Nanobody design against a Hyphomicrobiales phage tail assembly chaperone

The target was a phage tail assembly chaperone protein from Hyphomicrobiales: MELQFRRPDGSFVAIVNGLPYHIIEGDPLYAEAEQAGQDLPFEPVPEPVPVTLDDFRRAIQAHIDATASQRSYDSGITCASYVGSTNPTWAAEAAAFTAWRDTVWTFAHDELAKVEGGQRPQPTVDAIILELPGMAWPA

The starting nanobody, numbered sequentially along its chain, was: QVQLQESGGGLVQAGGSLRLSCAASGNISIIDIMGWYRQAPGKEREFVAGIDDGETGYADSVKGRFTISRDNAKNTVYLQMNSLKPEDTAVYYCAALESSILKKYWGQGTQVTVSS

Predicted structure:
Amino acid sequence: MELQFRRPDGSFVAIVNGLPYHIIEGDPLYAEAEQAGQDLPFEPVPEPVPVTLDDFRRAIQAHIDATASQRSYDSGITCASYVGSTNPTWAAEAAAFTAWRDTVWTFAHDELAKVEGGQRPQPTVDAIILELPGMAWPA
Amino acid sequence: QVQLQESGGGLVQAGGSLRLSCAASGNISIIDIMGWYRQAPGKEREFVAGIDDGETGYADSVKGRFTISRDNAKNTVYLQMNSLKPEDTAVYYCAALESSILKKYWGQGTQVTVSS
Repeated sequence: MELQFRRPDGSFVAIVNGLPYHIIEGDPLYAEAEQAGQDLPFEPVPEPVPVTLDDFRRAIQAHIDATASQRSYDSGITCASYVGSTNPTWAAEAAAFTAWRDTVWTFAHDELAKVEGGQRPQPTVDAIILELPGMAWPA
Repeated sequence: QVQLQESGGGLVQAGGSLRLSCAASGNISIIDIMGWYRQAPGKEREFVAGIDDGETGYADSVKGRFTISRDNAKNTVYLQMNSLKPEDTAVYYCAALESSILKKYWGQGTQVTVSS
């Protein structure tokens, strides 16, 4: 057993038979790890994967598609395709949806400009989705 | 499915206060974040305030006047609206976000009218 790290919860990380092993209280190896491992460094916290502009774009698109599905359209593109529909309900829904989608991307681009200009810290994905204008479907 | 029911709207004079409530029911375990939006006639539905596990956010137009809070035991979110102005007149909607699929759920809205 090659002890590597300790954790704040009192457990240990080791290499056992060449493989990573997590030693928790109640494990047969715990007594040995506790005796030998009190001076080990804490396990390093991995650096989080950065949230990219593409991650924000994909999340906004997913929200647009989820919004369309509330009226049984398969996607935002499917909903928008009804703009010229001979069914007046579908045409009205497509027109309202397309207009809303434009306000969403306008808002997103404006907020990106604020982040790039130092006027706001980068938000989380959830915060941006929450702040987007709401879709109001025609009656 | 998630159902949201707003209450507490009404007519109030400028400078007055109202407290809105939104009770969530149905499959509430999927709801991560709740918020308030408003829509005046001819305008888009705009974000007003949101709450996520005690963290709050506000539109600039309402900061310092409106306070969002949540009673997790009742699955209810509140909007305390103070120092009301005629431009606050709108239908106020409760919304809930299911973060895993990025879907917002909406209530039916409650009318707030602020007279001069």

All structures and binding outcomes described here were computed, and none was measured in an assay.

The first mutant was Ile33Arg + Leu102Val. In the binder, Ile33 of CDR1 rested against target Asp126 and Leu130, while Leu102 of CDR3 lay on target Ala59 and His63, with a backbone hydrogen bond to the histidine. Relative to the starting sequence, the pair was predicted to be highly detrimental to binding. No reliable pose emerged. A charge beside a hydrophobic residue or a shorter CDR3 side chain could have been responsible.

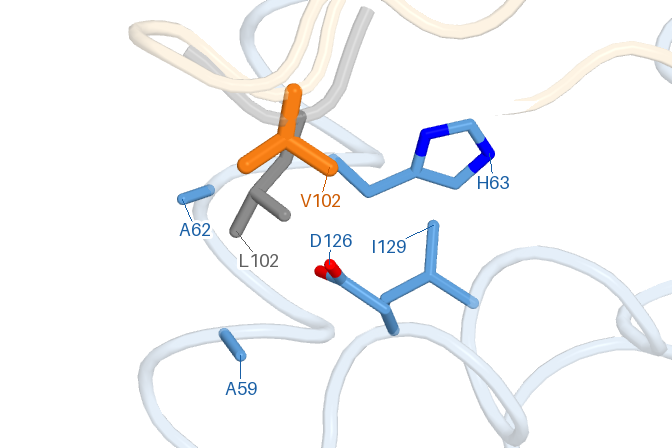
Leu102Val is overlaid on the parent pose near target Ala59, Ala62 and His63, with the old side chain gray, the new one orange and target residues blue. In every panel, a dashed line is a polar contact in that particular model; some don't hold up in repeat predictions, and the text doesn't count them.

Leu97Ser + Ile101Leu + Leu102Asn changed three CDR3 residues. Leu97 had touched target Ile129, Ile101 had grazed target Ala66, and Leu102 had covered target Ala59 and His63. The computed verdict was strongly affinity-reducing. The binder could not be placed with confidence, plausibly because two nonpolar contacts had been handed to small polar side chains.

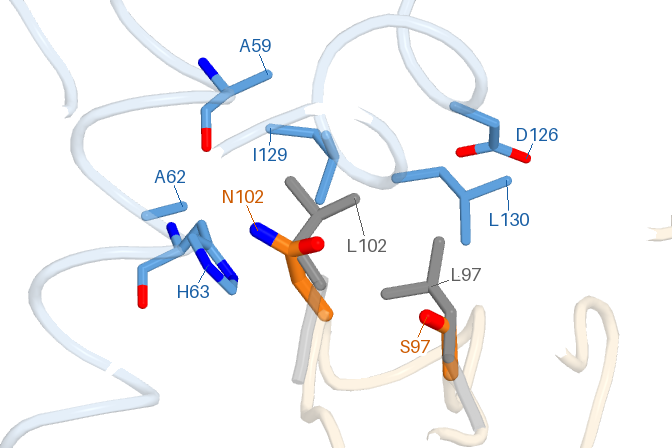
Leu102Asn and Leu97Ser are overlaid on the parent pose near target Ala59, His63 and Ile129.

Ser99Gly + Leu102Val replaced the CDR3 serine that hydrogen-bonded to target Asp126, along with the leucine on target Ala59 and His63. The modelled interaction lost much of its strength against the parent sequence, and its geometry was uncertain. Glycine lacks the serine hydroxyl and valine has less reach than leucine, so either substitution may have loosened the loop.

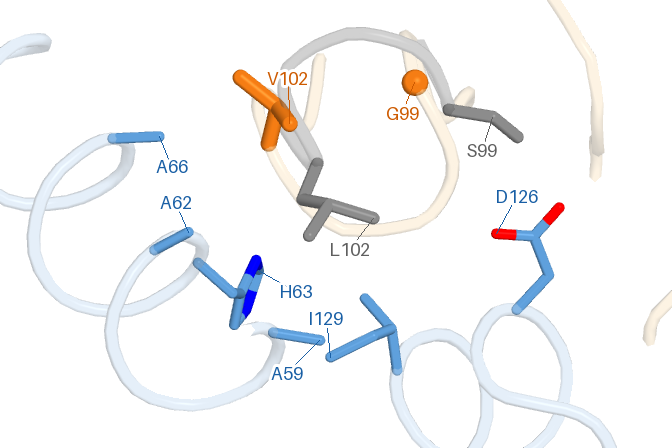
Leu102Val and Ser99Gly are overlaid on the parent pose near target Ala59, His63 and Asp126.

Ile33Lys + Leu97Tyr altered two binder residues facing one target helix, the first at Asp126 and Leu130 and the second at Ile129. The mutant was expected to bind far less well than the parent sequence. It gave no dependable complex. This largely aliphatic patch may have had trouble accommodating a charged amine, a bulky ring or both.

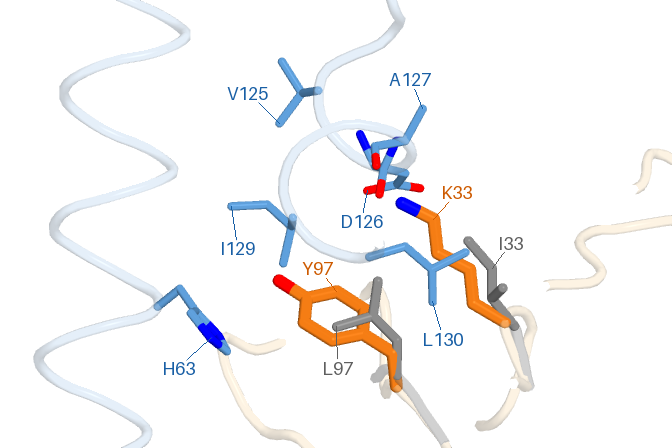
Leu97Tyr and Ile33Lys are overlaid on the parent pose near target Asp126, Ile129 and Leu130.

In Glu55Asp + Ile101Leu + Lys103Arg, the original CDR2 glutamate had no consistent target contact, Ile101 had brushed target Ala66, and Lys103 had leaned on target Gln70. The combination was predicted to be affinity-enhancing and became the parent sequence. Leu101 now met target Asp126 and Ile129 and made a backbone hydrogen bond to target His63. Arg103 kept the Gln70 contact, and Asp55 found no steady partner.

Nearby, binder Leu102 shifted its packing from target Ala59 and His63 to Ala62 and Ala66. Target Asp126 lost its bond to binder Ser99 and gained a like-charged neighbour in binder Asp52. A better-seated CDR3 may have outweighed those costs, although no substitution was tested alone.

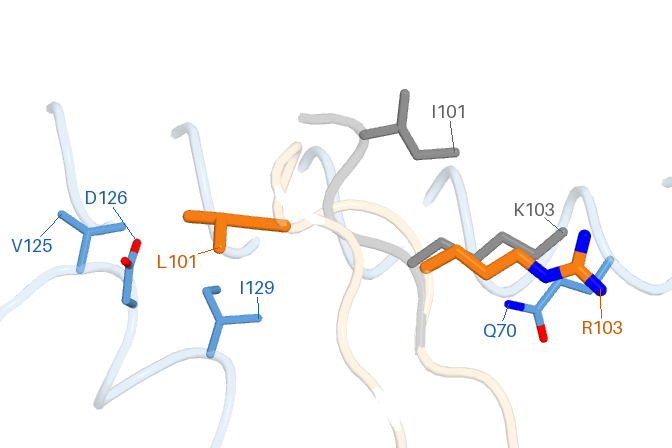
Ile101Leu and Lys103Arg are shown near target Gln70, Asp126 and Ile129, with the old binder overlaid on the new pose.

Arg103Gln + Lys104Asn changed adjacent CDR3 residues. Arg103 had touched target Gln70, while Lys104 had lain against target His63 and Leu130 and hydrogen-bonded to the target backbone at Ile129, Leu130 and Leu132. The predicted interaction was far weaker than that of the parent sequence, with no trustworthy pose. A lysine amine suits a cluster of backbone carbonyls at a helix end, and short, neutral asparagine probably could not replace it.

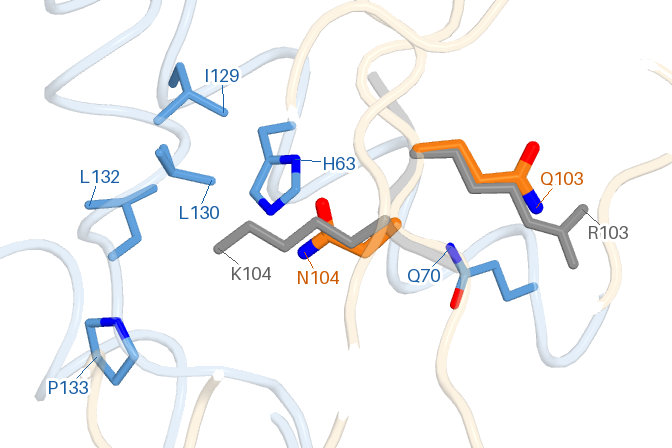
Lys104Asn and Arg103Gln are overlaid on the parent pose near target Gln70, Ile129 and Leu132.

Leu97Ile + Leu101Val + Lys104Glu replaced the same lysine and two leucines, Leu97 on target Ile129 and Leu130, and Leu101 on target Asp126 and Ile129. These substitutions were computed to be very harmful to binding, and no convincing arrangement was found. Glutamate would be expected to repel the carbonyl oxygens that lysine had bonded, and the two beta-branched residues may also have disturbed packing.

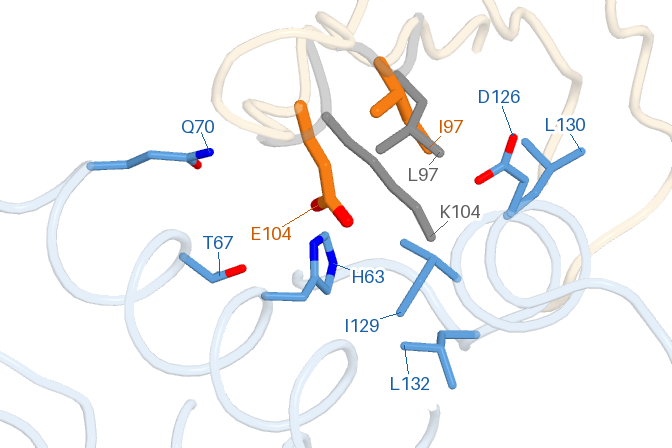
Lys104Glu and Leu97Ile are overlaid on the parent pose near target His63, Ile129 and Leu130.

Ile33Ser + Leu97Phe changed two binder residues that shared target Leu130, with Ile33 also touching target Asp126 and Leu97 target Ile129. The prediction classed the pair as sharply affinity-reducing and left the binding mode unresolved. Phenylalanine may have crowded the helix, as tyrosine might have earlier, but its effect could not be separated from that of the serine.

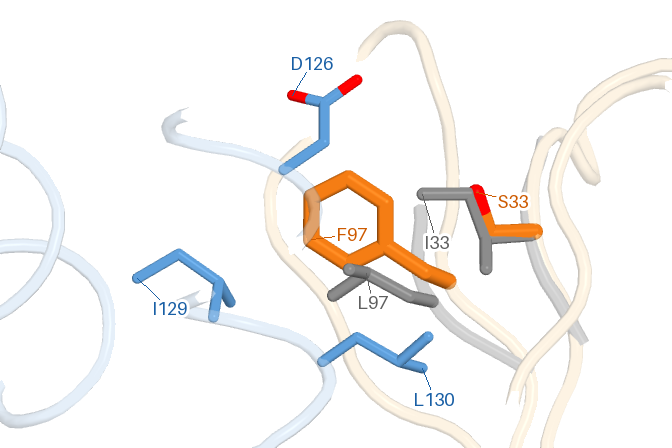
Leu97Phe and Ile33Ser are overlaid on the parent pose near target Asp126, Ile129 and Leu130.

Leu102Ala + Lys104Ile exchanged the leucine resting on target Ala62 and Ala66 and the lysine bonded to the target backbone. The computed interaction fell far below the strength of the parent sequence, and no contacts could be assigned reliably. Alanine covers little surface and an isoleucine side chain cannot donate hydrogen bonds, so two points of attachment were probably weakened together.

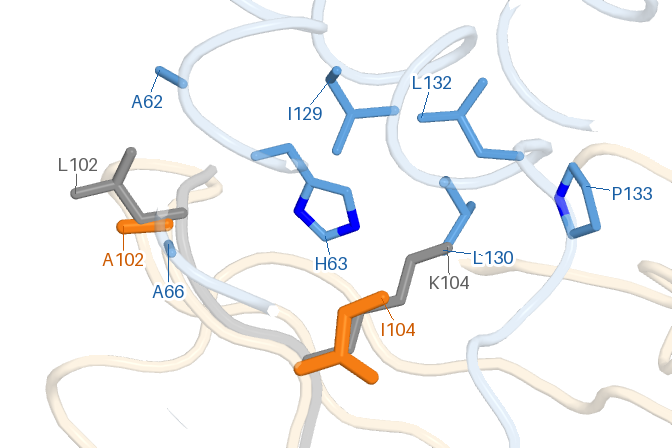
Lys104Ile and Leu102Ala are overlaid on the parent pose near target Ala62, Ala66 and Leu132.

Gly50Leu + Lys104Arg enlarged a CDR2 glycine that just reached target Leu130 and put a different cation in place of the backbone-bonding lysine. Relative to the parent sequence, this was predicted to be severely detrimental to binding. No credible pose resulted. The broad arginine headgroup may have fitted poorly where a compact amine had sat, or Leu50 may have crowded target Leu130.

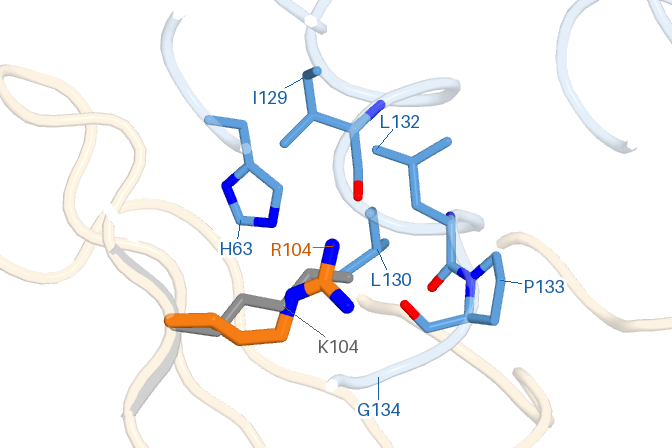
Lys104Arg is overlaid on the parent pose near target Ile129, Leu130 and Leu132.

Leu101Tyr + Arg103Pro + Lys104Glu altered the CDR3 residues that met, respectively, target Asp126 and Ile129, target Gln70, and the target backbone around Leu130. The modelled effect was heavily affinity-reducing, with no well-defined complex. Charge reversal at binder position 104 was again a suspect, though proline could have distorted the loop and tyrosine added considerable bulk.

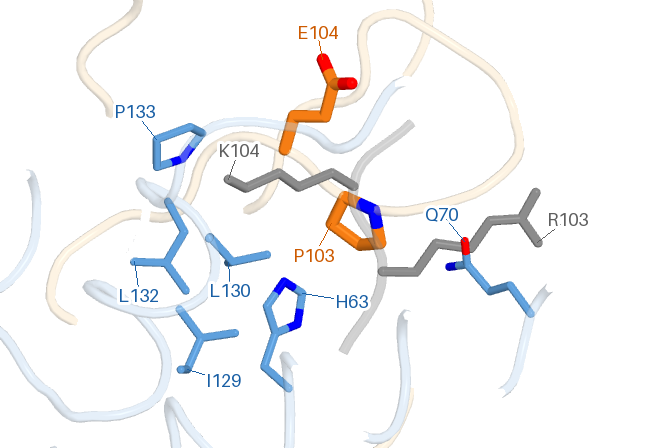
Lys104Glu and Arg103Pro are shown with target His63, Gln70, Ile129 and Leu132.

Ile33Ala + Gly57Ala shortened the CDR1 residue on target Asp126 and Leu130 and added a methyl group at a CDR2 position with no regular contact. The predicted interaction gained strength, and this mutant became the parent sequence. Ala33 still met target Leu130, and Ala57 lightly touched target Glu131. Binder Tyr37 stopped packing against target Leu130, and binder Leu101 lost its bond to target His63 and its contact with target Ile129. These changes, mostly losses, did not explain the gain.

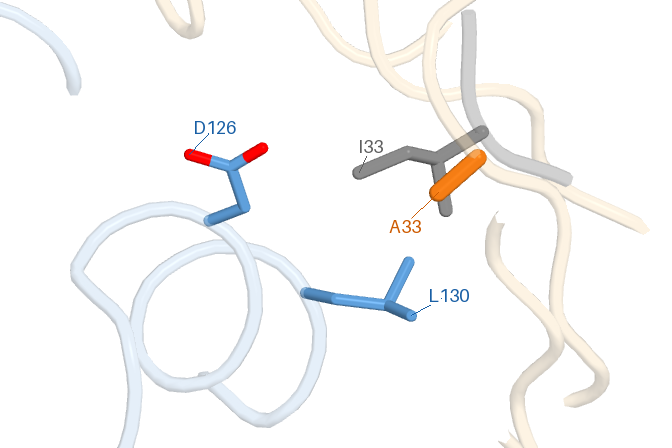
Ile33Ala is shown with target Asp126 and Leu130.

In Gly50Arg + Leu102Ile, the original glycine had skimmed target Leu130, and the leucine had touched target Ala62 while its backbone bonded to target His63. The pair was predicted to be detrimental to binding, though less so than the earlier setbacks, and was not kept. Arg50 lay against target Ala127, Leu130 and Glu131, forming a salt bridge with the glutamate but also approaching target Arg120. Ile102 kept the backbone bond and contacted target Ala59, Ala62, His63 and Ile129.

Binder Tyr37 gained contacts with target Leu132 and Gly134, while binder Lys104 lost its bond to target Leu130. Charge repulsion or the cost of partly burying arginine may have outweighed the added contacts.

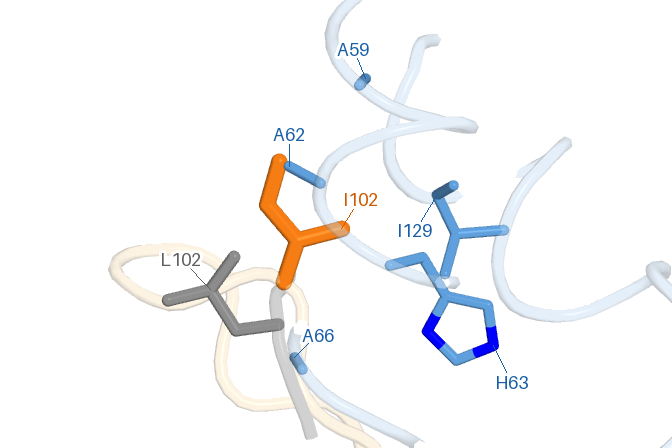
Leu102Ile is shown with target Ala59, Ala62, His63 and Ile129.

Gly50Ser + Ile51Lys + Leu102Lys changed two CDR2 residues at the fringe of target Leu130, along with the leucine on target Ala62. The calculation marked it as strongly affinity-reducing and gave no secure placement. Lys102 may have brought charge onto a mostly nonpolar surface, and Lys51 could have unsettled the nanobody itself, since that position usually points inward.

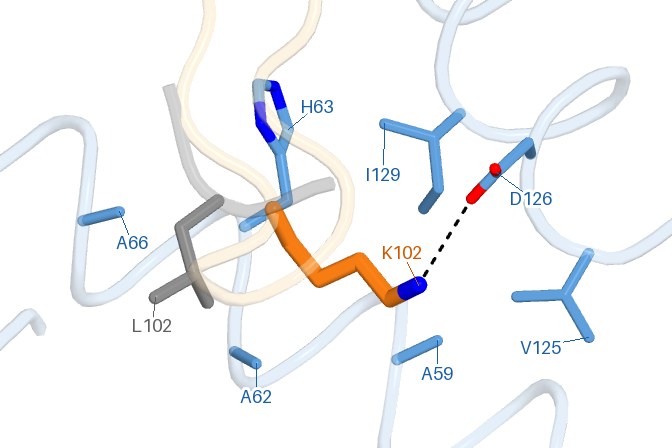
Leu102Lys is shown with target Ala59, Ala62, His63 and Ile129.

Gly35Ala + Arg103Tyr replaced a CDR1 glycine in marginal contact with target Leu130 and the arginine on target Gln70. Binding was expected to suffer greatly relative to the parent sequence. The pose shifted, leaving Tyr103 against target Pro48, Val49 and Pro50 and Ala35 without a steady partner, and binder Lys104 lost its bond to target Leu130. The ring may have favored another nonpolar patch, or the added methyl may have disrupted the original fit.

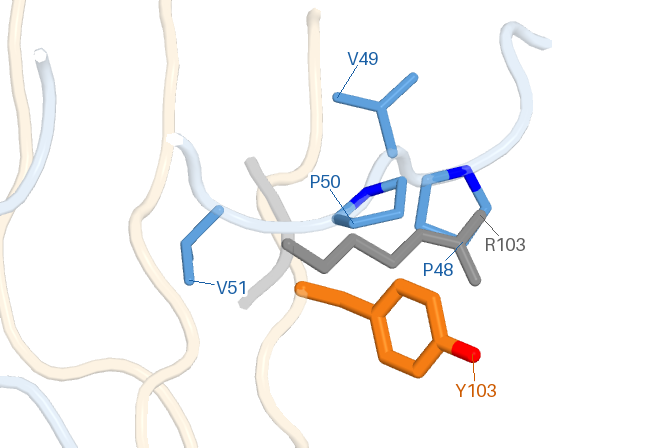
Arg103Tyr is shown near target Pro48, Val49 and Pro50, with the old binder overlaid on the new pose.

Ala33Gly + Gly50Ser involved two binder residues around target Leu130, which Ala33 had pressed against and Gly50 had only grazed. The pair was computed to be affinity-enhancing and became the parent sequence. The roles were now reversed, with Ser50 against the leucine and Gly33 scarcely reaching it, while binder Lys104 lost its bond to that leucine's backbone. Moving bulk from CDR1 to CDR2 may have seated the target helix better. The result also suggested that the lysines had been the problem in the earlier Ser50 mutant.

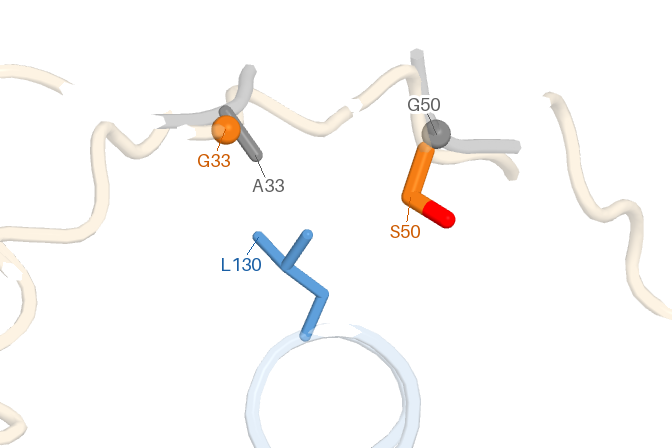
Ala33Gly and Gly50Ser are shown with target Leu130.

Gly33Ala + Ser99Thr restored the methyl beside target Leu130 and replaced Ser99, which in this parent sequence again hydrogen-bonded to target Asp126. The modelled interaction lost a great deal of strength. Ala33 regained its packing against the leucine, and Thr99 touched the aspartate without the hydrogen bond. Because Ala33 had been tolerated before, threonine was the likelier cause, although alanine might have fitted less well alongside Ser50.

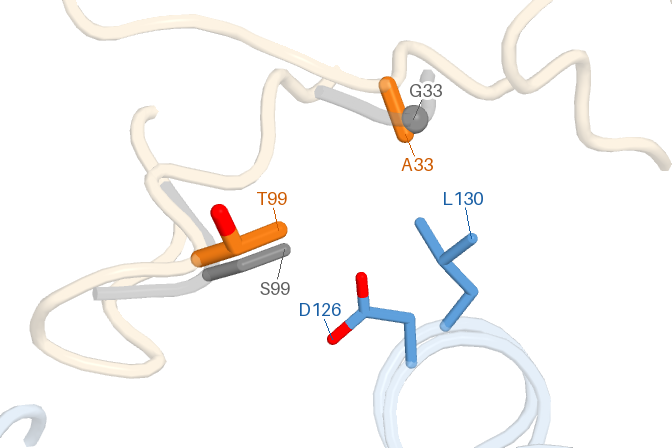
Ser99Thr and Gly33Ala are shown with target Asp126 and Leu130.

Leu97Phe + Arg103Tyr put aromatic rings in place of the leucine spanning target Asp126, Ile129 and Leu130 and the arginine on target Gln70. The mutant was predicted to bind far more poorly than the parent sequence, and its pose was indeterminate. Both substitutions had appeared in earlier unfavorable mutants, which suggested that rings suited these positions badly, though neither was isolated.

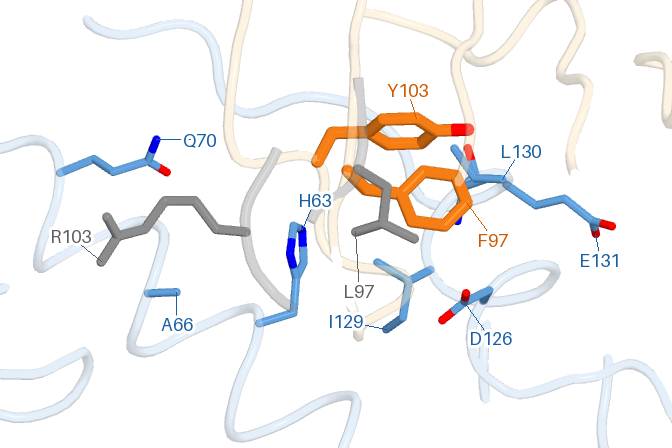
Leu97Phe and Arg103Tyr are overlaid on the parent pose near target Gln70, Ile129 and Leu130.

The best design was the parent sequence established by Ala33Gly + Gly50Ser. It differed from the start by Ile33Gly + Gly50Ser + Glu55Asp + Gly57Ala + Ile101Leu + Lys103Arg and was predicted to bind far better, with a confidently modelled interface. Its sequence was: QVQLQESGGGLVQAGGSLRLSCAASGNISIIDGMGWYRQAPGKEREFVASIDDGDTAYADSVKGRFTISRDNAKNTVYLQMNSLKPEDTAVYYCAALESSLLRKYWGQGTQVTVSS

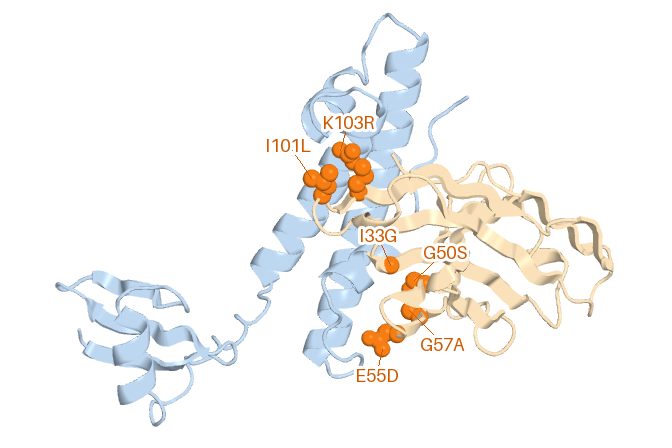
The whole final complex is shown with the target pale blue, the binder pale orange and the side chains that differ from the start as orange spheres.

The predictions favored a binder that covered the target stretch from Asp126 to Gly134 and reached the helix bearing Ala59, His63 and Gln70. CDR3 carried much of this interface. Its preferred residues were an aliphatic Leu97 against target Ile129 and Leu130, a small hydrogen-bonding Ser99 at target Asp126, Leu102 on target Ala59 and His63, and a long, basic residue at 103 beside target Gln70. Binder Lys104 bonded to the target backbone at Ile129 and Leu132, and every mutant that replaced it fared far worse, although each carried other substitutions too.

Outside CDR3, the models favored small residues around target Leu130, namely glycine at binder position 33 and serine at 50. The framework contacts were never varied: binder Tyr37 bonded to the backbone of target Leu130, binder Phe47 covered target Leu130 and Glu131, and binder Arg45 and Trp106 met target Gly134. Binder Asp32 and Asp52 remained close to the like-charged target Asp126, a possible cost that went untested.

With the caution that substitutions always came in groups, the predictions argued against large or charged residues at binder positions 33 and 50, aromatic rings at 97 and 103, shorter or polar residues at 102, and replacement of Ser99 or Lys104. Extra contacts, even a salt bridge, did not by themselves signal stronger predicted binding.